Target, thiamine-phosphate synthase: MLKDALKLYLVTNRNKQISDIEFLDIIEKSIIGGVTSVQLREKNLEYDEFLKLAYQCKEIASTHNISLFINDNLAIAKKVSADGVHVGQNDISLNNAREFLGNDFIIGISVNNLSQLNNKQNIFANYISLGPIFYTNTKLDIEKPIGVKEISLLTKNKIKPTILIGGITLDNIHQLMNSNVDGFAISSAIFNDQNPKIQASKFKFKINEFQKGA

Starting design, a 64-residue minibinder: MSEAERRLRSLLEAYRRNPDDPELYQQFVQFLKSSDLSDAEKERFERELGEILRARRRRKARRR

Here is the predicted structure of the unmutated complex.
């Protein structure tokens, strides 16, 4: 089920010096540690290189029976038969994305505020990501963190599967326990840790405690 | 017509001629995203893309 795939959602964050082999190893170790889905996020690869990497990611995800999402590139998602895509507010419209991909692909959309959350185009998406929750070292003056208090209000009457994203760490995830969400997207706190497997397992344990079934 | 608009028209027409080519689709949407066109201009191109996609769907529905 989509909600199960969303519980611990890894977003890749490839740094400058790792090889493809090392990159893929981090993904696989994160999955073994408890990641339930992976978003392949790559901004600076040419199409053929991204396609090659996406095929390799798809092979790993399939081996472990977890979902693969491709960031932005619908053509690559279709070519490698990924489970879905994740797009932002400045990407192609959701109705065109749905028309291009068809009904079998999962579409996720990034949402930063109430207006975007209430956009009727969201009917074409299967899940939303809501963030950034905490401060991150990305573009500070473009998007302000939503913050913990506002998240409870924004998720109160949730209609779609929802994940939280942005600056989430082991130290701050507990602050999100009262939110009505289906999972958490983690990037550098797992992907760039010295032991991604152990980090993923720690996140998974905390998420299970939030759901009162741990 | 701006150079960006001229390029987008060329990409869109290439996709119209071969709408089963995902690389042509991606070239168009990537260039549209990165362009400095106004929101209104981008919306017009998005509507034209939607027309191509719906025509593609109708052609696929007629195949037997």

The site combined a hydrophobic patch, formed by target L74, A75, I92 and F100, with polar loop residues (D72, N73, D91, S93) and further residues on helices (Y47, K78, K79, N96, E99). Binder helix 2 covered the patch with P22, Y25 and V29, while its Q26 hydrogen-bonded to the target backbone and its E23 and K33 formed salt bridges. Binder helix 3 lay along target I92, S93, N96, E99 and F100, using E46, L49, L53, R56 and R57.

All structures and all effects on binding described here were computed, not measured. Each mutant was made from, and compared with, the best design up to that point, called the parent sequence.

## Mutant 1: E23->Q + L49->M

E23->Q + L49->M left the modelled interaction about as strong as before. On binder helix 2, glutamine still rested against target Y47 but lacked the charge for the salt bridge to K79. On helix 3, leucine had packed against target I92 and N96, whereas methionine only grazed N96. Binder E46 also lost some contact with target I92 and S93. New contacts, from binder P22 to target F100 and from binder Q26 to the backbone of target D72, may have offset these losses. Neither edit was kept.

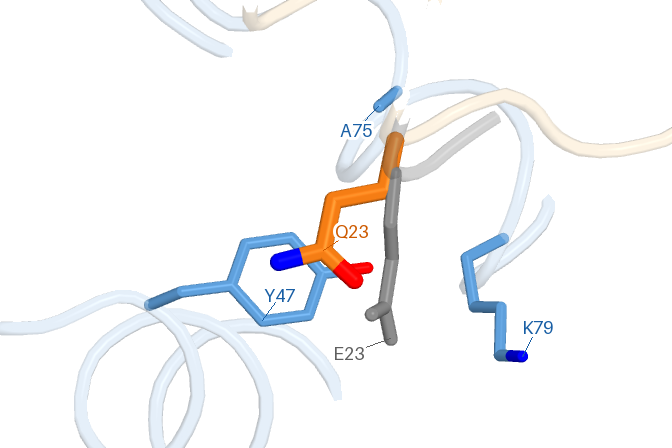
Binder edit E23->Q, with the old side chain in gray, the new one in orange, and target Y47, A75 and K79 in blue. Dashes in these pictures mark polar contacts in a single prediction; the text counts only contacts that most of the models share.

## Mutant 2: A4->S

The calculation was indifferent to A4->S, and the edit was not retained. Neither residue made lasting contact with the target from this position on helix 1. The salt bridge between binder E23 and target K79 disappeared, again without evident cost.

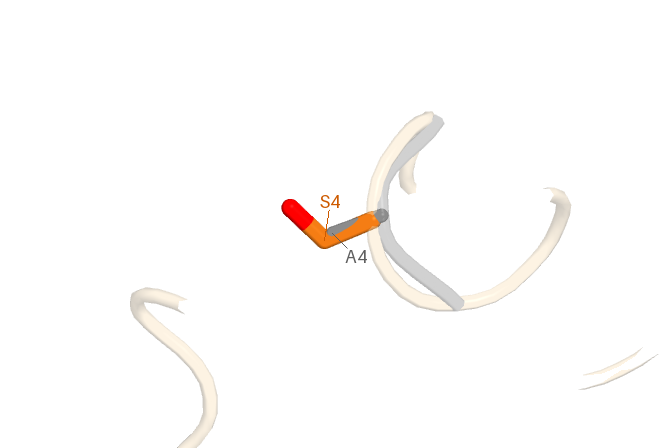
Binder edit A4->S, with no target residue near enough to be drawn.

## Mutant 3: Y25->I + Q26->H

Y25->I + Q26->H ranked lower than the parent sequence and was discarded. On helix 2, tyrosine had touched target L74 and F100, but the shorter isoleucine reached only F100. Glutamine had hydrogen-bonded to the backbone of target L74 and A75, while histidine bonded to and packed against N73 alone. Binder E23 also lost its salt bridge, and binder R56 its bond to the backbone of target F100. Poorer coverage of the patch and the altered hydrogen bonds were both plausible causes, but the edits were not tested separately.

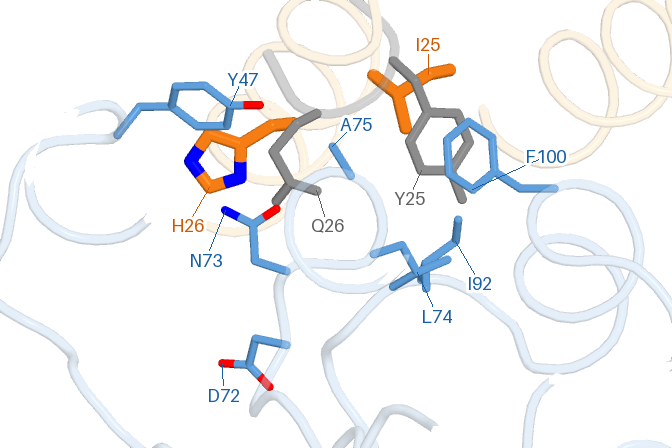
Binder edits Y25->I + Q26->H among target Y47, D72, N73, L74, A75, I92 and F100.

## Mutant 4: F31->Y

With F31->Y, the predicted stability of the complex was essentially unchanged. Although this position lay on helix 2, neither ring engaged the target steadily. Binder Y25 gained a contact with target I92 without apparent benefit, and the parent sequence stood.

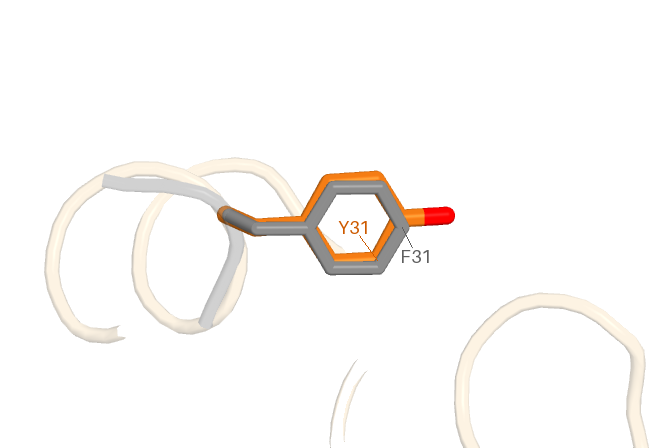
Binder edit F31->Y, too far from the target for any of its residues to appear.

## Mutant 5: P22->V + R54->A

P22->V + R54->A was strongly disfavored by the calculation, and the pair was dropped. Valine on helix 2 preserved the proline's contacts with target A75 and K79 and added F100. On helix 3, arginine and alanine alike only brushed target E99. These local changes did not explain so large a penalty. Binder Q26 did lose its hydrogen bonds to the backbone of target L74 and A75, which may have contributed, but this mutant could not show which edit was responsible.

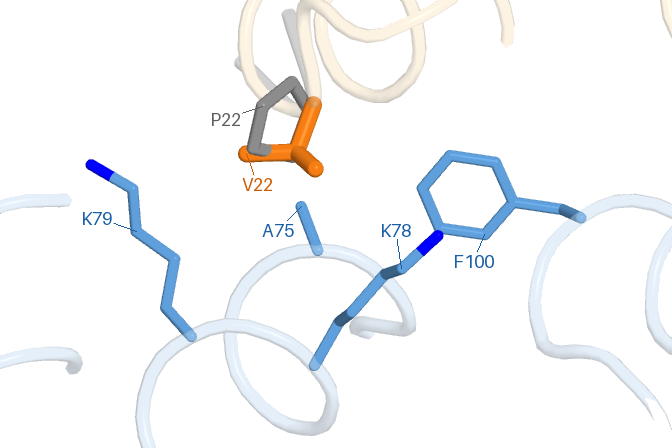
Binder edit P22->V beside target A75, K78, K79 and F100.

## Mutant 6: E46->L

E46->L was predicted to destabilize the complex greatly and was rejected. From helix 3, glutamate had packed against target I92 and S93 and hydrogen-bonded to N96 and to the side chain and backbone of S93. The leucine mutant could not be placed reliably on the target, so its contacts were unknown. A leucine side chain cannot accept hydrogen bonds, which suggested that the polar network at this loop helped to hold the binder in position.

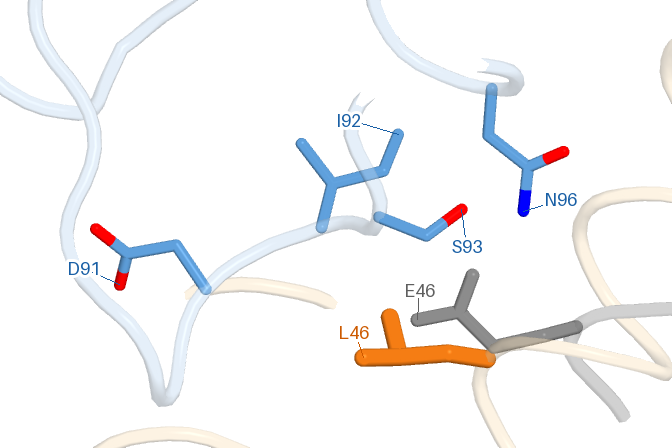
Binder edit E46->L with target D91, I92, S93 and N96.

## Mutant 7: Q26->V

The modelled interaction became much weaker with Q26->V, so glutamine stayed. It had extended from helix 2 to lie against target N73 and A75 and bond to the backbone of L74 and A75. With valine, no trustworthy arrangement of the complex emerged. Valine is short, nonpolar and less suited to a helix, and it probably could neither fill the same space nor satisfy the target's polar groups there.

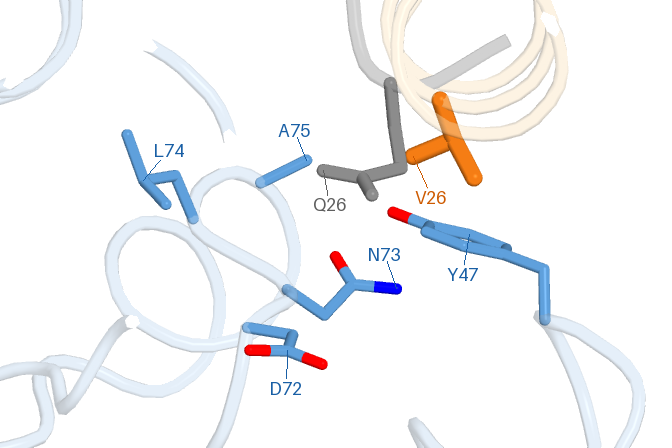
Binder edit Q26->V near target Y47, D72, N73, L74 and A75.

## Mutant 8: K33->Y + E46->D

The calculation disfavored K33->Y + E46->D, and neither edit was carried forward. On helix 2, tyrosine replaced the lysine's salt bridges to target D72 and D91 with packing against N90, D91 and I92. On helix 3, aspartate still hydrogen-bonded to target S93 and N96 but, being a carbon shorter, lost the bond to the S93 backbone and the packing against I92 and S93. Binder L49 also came away from target I92. Either the missing positive charge or the shorter reach could have accounted for the result.

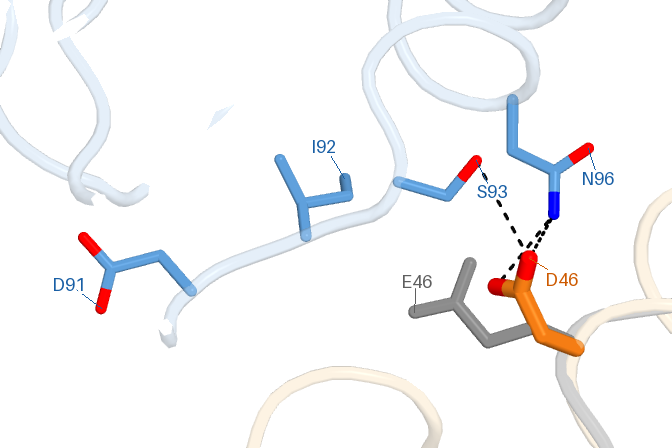
Binder edit E46->D with target D91, I92, S93 and N96.

## Mutant 9: G50->A

G50->A weakened the modelled interaction and was not kept. Both residues made only marginal contact with target N96 from helix 3, so the contacts offered no explanation. Alanine normally suits a helix better than glycine does, but there may have been little room for a methyl group here.

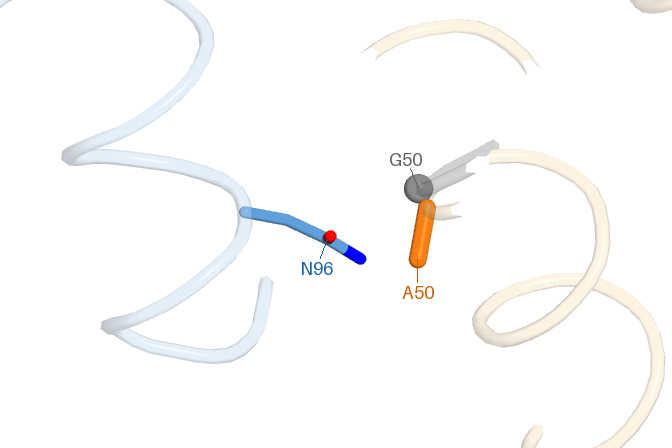
Binder edit G50->A next to target N96.

## Mutant 10: Y25->W

Y25->W was predicted to stabilize the complex, and this mutant became the parent sequence. Tryptophan kept the tyrosine's contacts with target L74 and F100 and also reached I92, spanning more of the hydrophobic patch from helix 2. Binder E23 lost its salt bridge to target K79, and binder Q26 its bonds to the backbone of target L74 and A75. The broader nonpolar contact apparently outweighed these losses, so the backbone bonds were not indispensable in every setting.

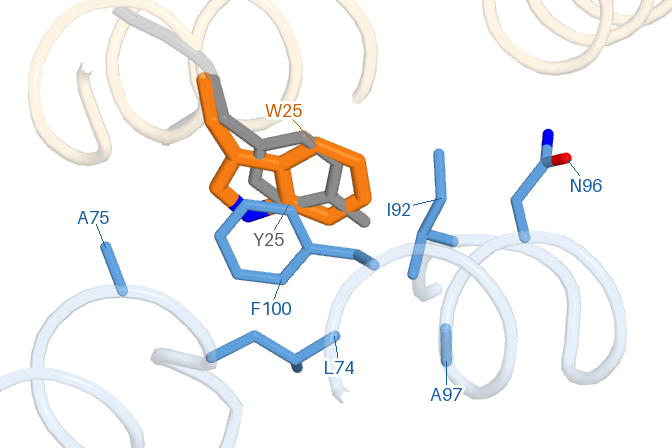
Binder edit Y25->W among target L74, A75, I92, N96, A97 and F100.

## Mutant 11: P22->V

P22->V ranked higher than the W25 parent sequence and was carried forward. In that parent, proline packed only against target A75, whereas valine touched A75, K79 and F100, probably extending the hydrophobic contact of helix 2. The salt bridge from binder E23 to target K79 returned, although binder E46 stopped packing against target S93. The penalty in mutant 5 therefore seemed to come from R54->A or from the different sequence context, which included Y25, rather than from valine as such.

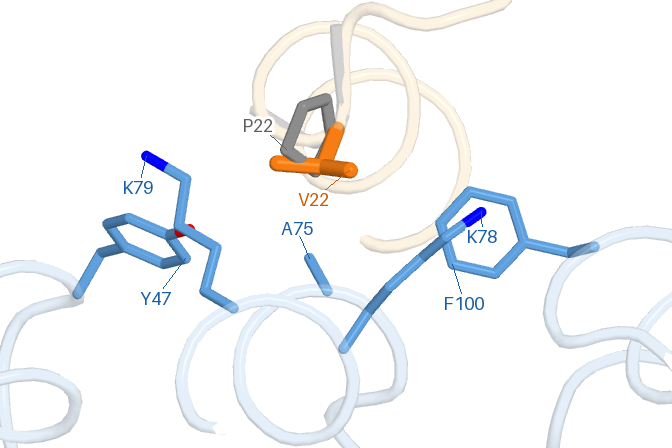
Binder edit P22->V beside target Y47, A75, K78, K79 and F100.

## Mutant 12: E5->Q

E5->Q ranked level with the parent sequence and was set aside. The edit removed a negative charge from helix 1, where neither residue had a persistent target partner. A hydrogen bond from binder E46 to target N96 was lost, a partial change to that network that appeared tolerable.

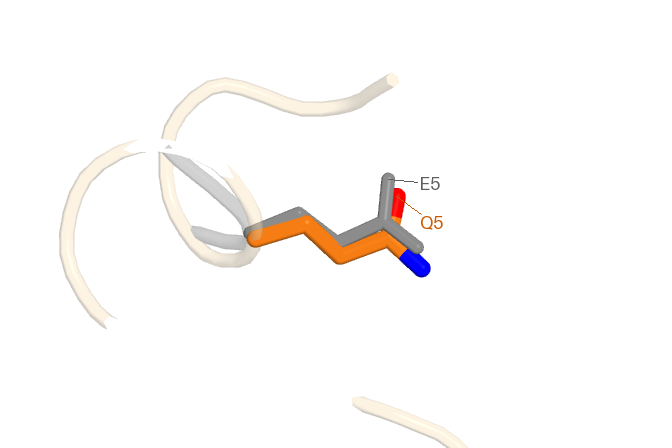
Binder edit E5->Q, with no target residue within drawing distance.

## Mutant 13: A14->I

The calculation neither favored nor disfavored A14->I, and alanine was retained. This helix 1 position stayed out of the interface, so the larger hydrophobic side chain had no target surface to cover.

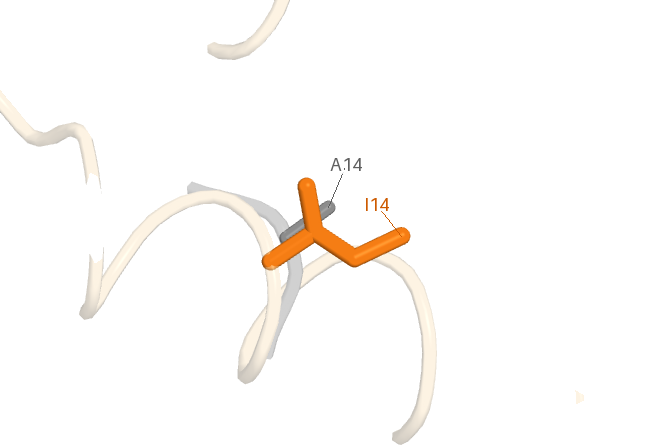
Binder edit A14->I, with no target residue close enough to show.

## Mutant 14: W25->F + R58->E

The modelled interaction grew stronger with W25->F + R58->E, and both edits entered the parent sequence. Phenylalanine covered target L74, I92 and F100, as tryptophan had. Binder Q26 left target Y47 and regained its bonds to the backbone of target L74 and A75, and binder E46 again packed against target S93. Position 58 on helix 3 had no stable target contact before or after. The smaller ring may have covered the patch while giving the neighboring glutamine room, but the charge reversal could also have acted through longer-range electrostatics or helix stability. Neither edit was tested alone.

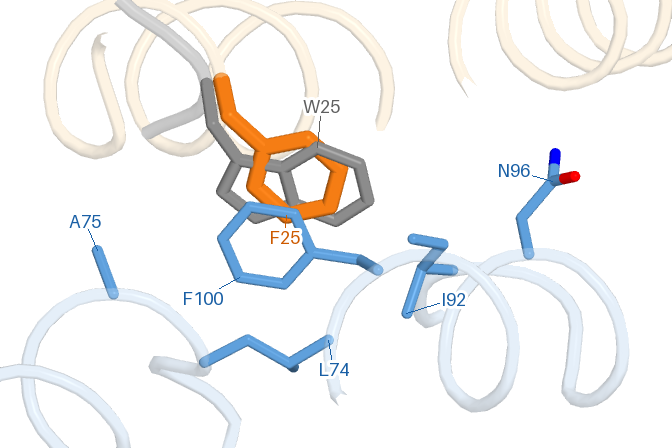
Binder edit W25->F among target L74, A75, I92, N96 and F100.

## Mutant 15: I52->V

I52->V had no appreciable effect on predicted binding and was not adopted. Unlike its helix 3 neighbor L53, neither residue engaged the target, and removing a carbon left the interface contacts as they were.

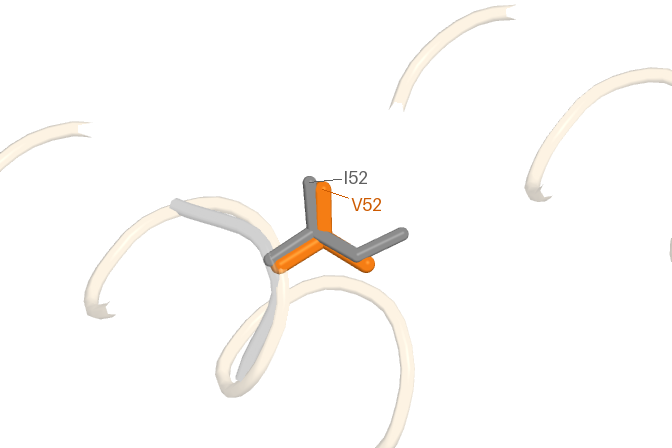
Binder edit I52->V, with no target residue near enough to appear.

## Mutant 16: S34->A

After S34->A, the modelled interaction was about the same, and the parent sequence remained in place. Neither serine nor alanine made sustained contact from this position on helix 2, so the hydroxyl group appeared to offer the target nothing.

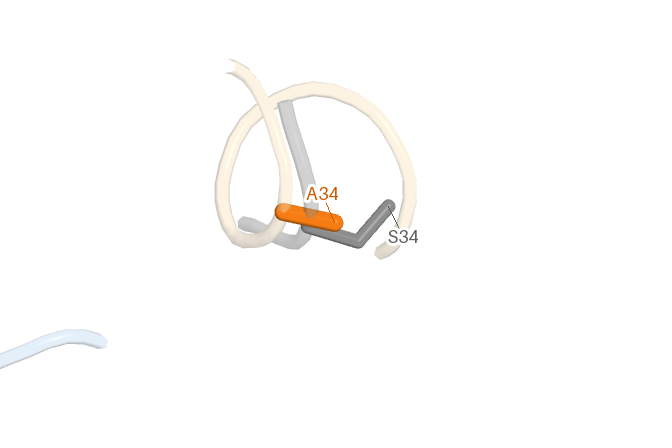
Binder edit S34->A, too distant for any target residue to be drawn.

## Mutant 17: L8->A + R44->A

L8->A + R44->A ranked alongside the parent sequence and was not kept. Position 8 on helix 1 and position 44 on helix 3 had no steady contact with the target in either form, consistent with the neutral effect of shortening both side chains.

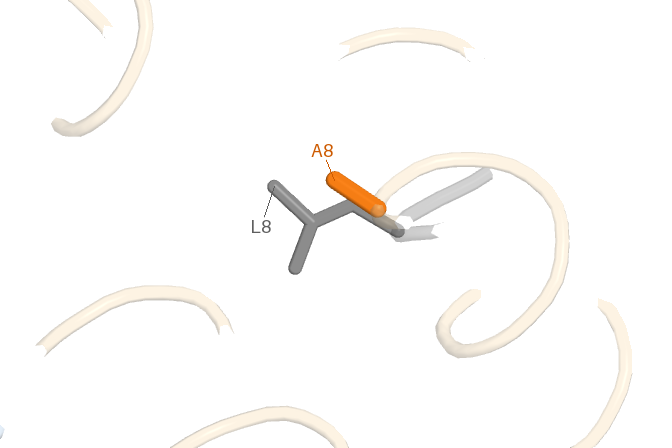
Binder edit L8->A, with no target residue close enough to be included.

## Final design and preferences of the site

The best design overall was mutant 14: MSEAERRLRSLLEAYRRNPDDVELFQQFVQFLKSSDLSDAEKERFERELGEILRARRERKARRR

It differed from the start by P22->V + Y25->F + R58->E, with position 25 having passed through tryptophan. It ranked far higher than the starting design, and its interface was predicted with confidence.

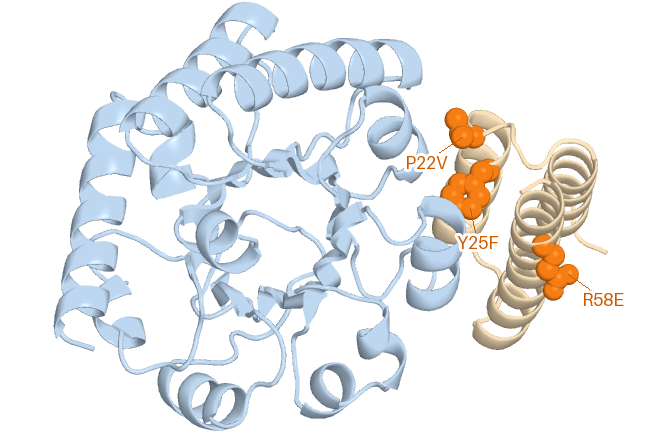
The whole final complex, with the target in pale blue, the binder in pale orange and the side chains that differ from the start as orange spheres.

The predictions favored a binder that covered the hydrophobic patch from helix 2. Position 25 was best served by an aromatic ring spanning target L74, I92 and F100. Tryptophan ranked above tyrosine, and phenylalanine ranked higher still in the company of R58->E. Valine at position 22, favored when introduced beside W25, extended the cover across target A75, K79 and F100. Binder V29 and L53 added packing against target I92 and F100, respectively, although neither was varied.

Around the patch, the calculation favored polar side chains with enough length to reach the target backbone: glutamine at binder position 26 for target L74 and A75, and glutamate at position 46 for S93, with further bonds to N96. The best design also paired binder K33 with target D72 and D91, and binder R57 with target E99, though these charges were not tested singly. The salt bridge from binder E23 to target K79 appeared dispensable, and mutants confined to positions outside the interface changed little.

The predictions argued most strongly against the nonpolar replacements Q26->V and E46->L, and also against enlarging G50 to alanine. Y25->I, Q26->H, K33->Y, E46->D and R54->A warranted caution, with the caveat that each was disfavored only as part of a pair.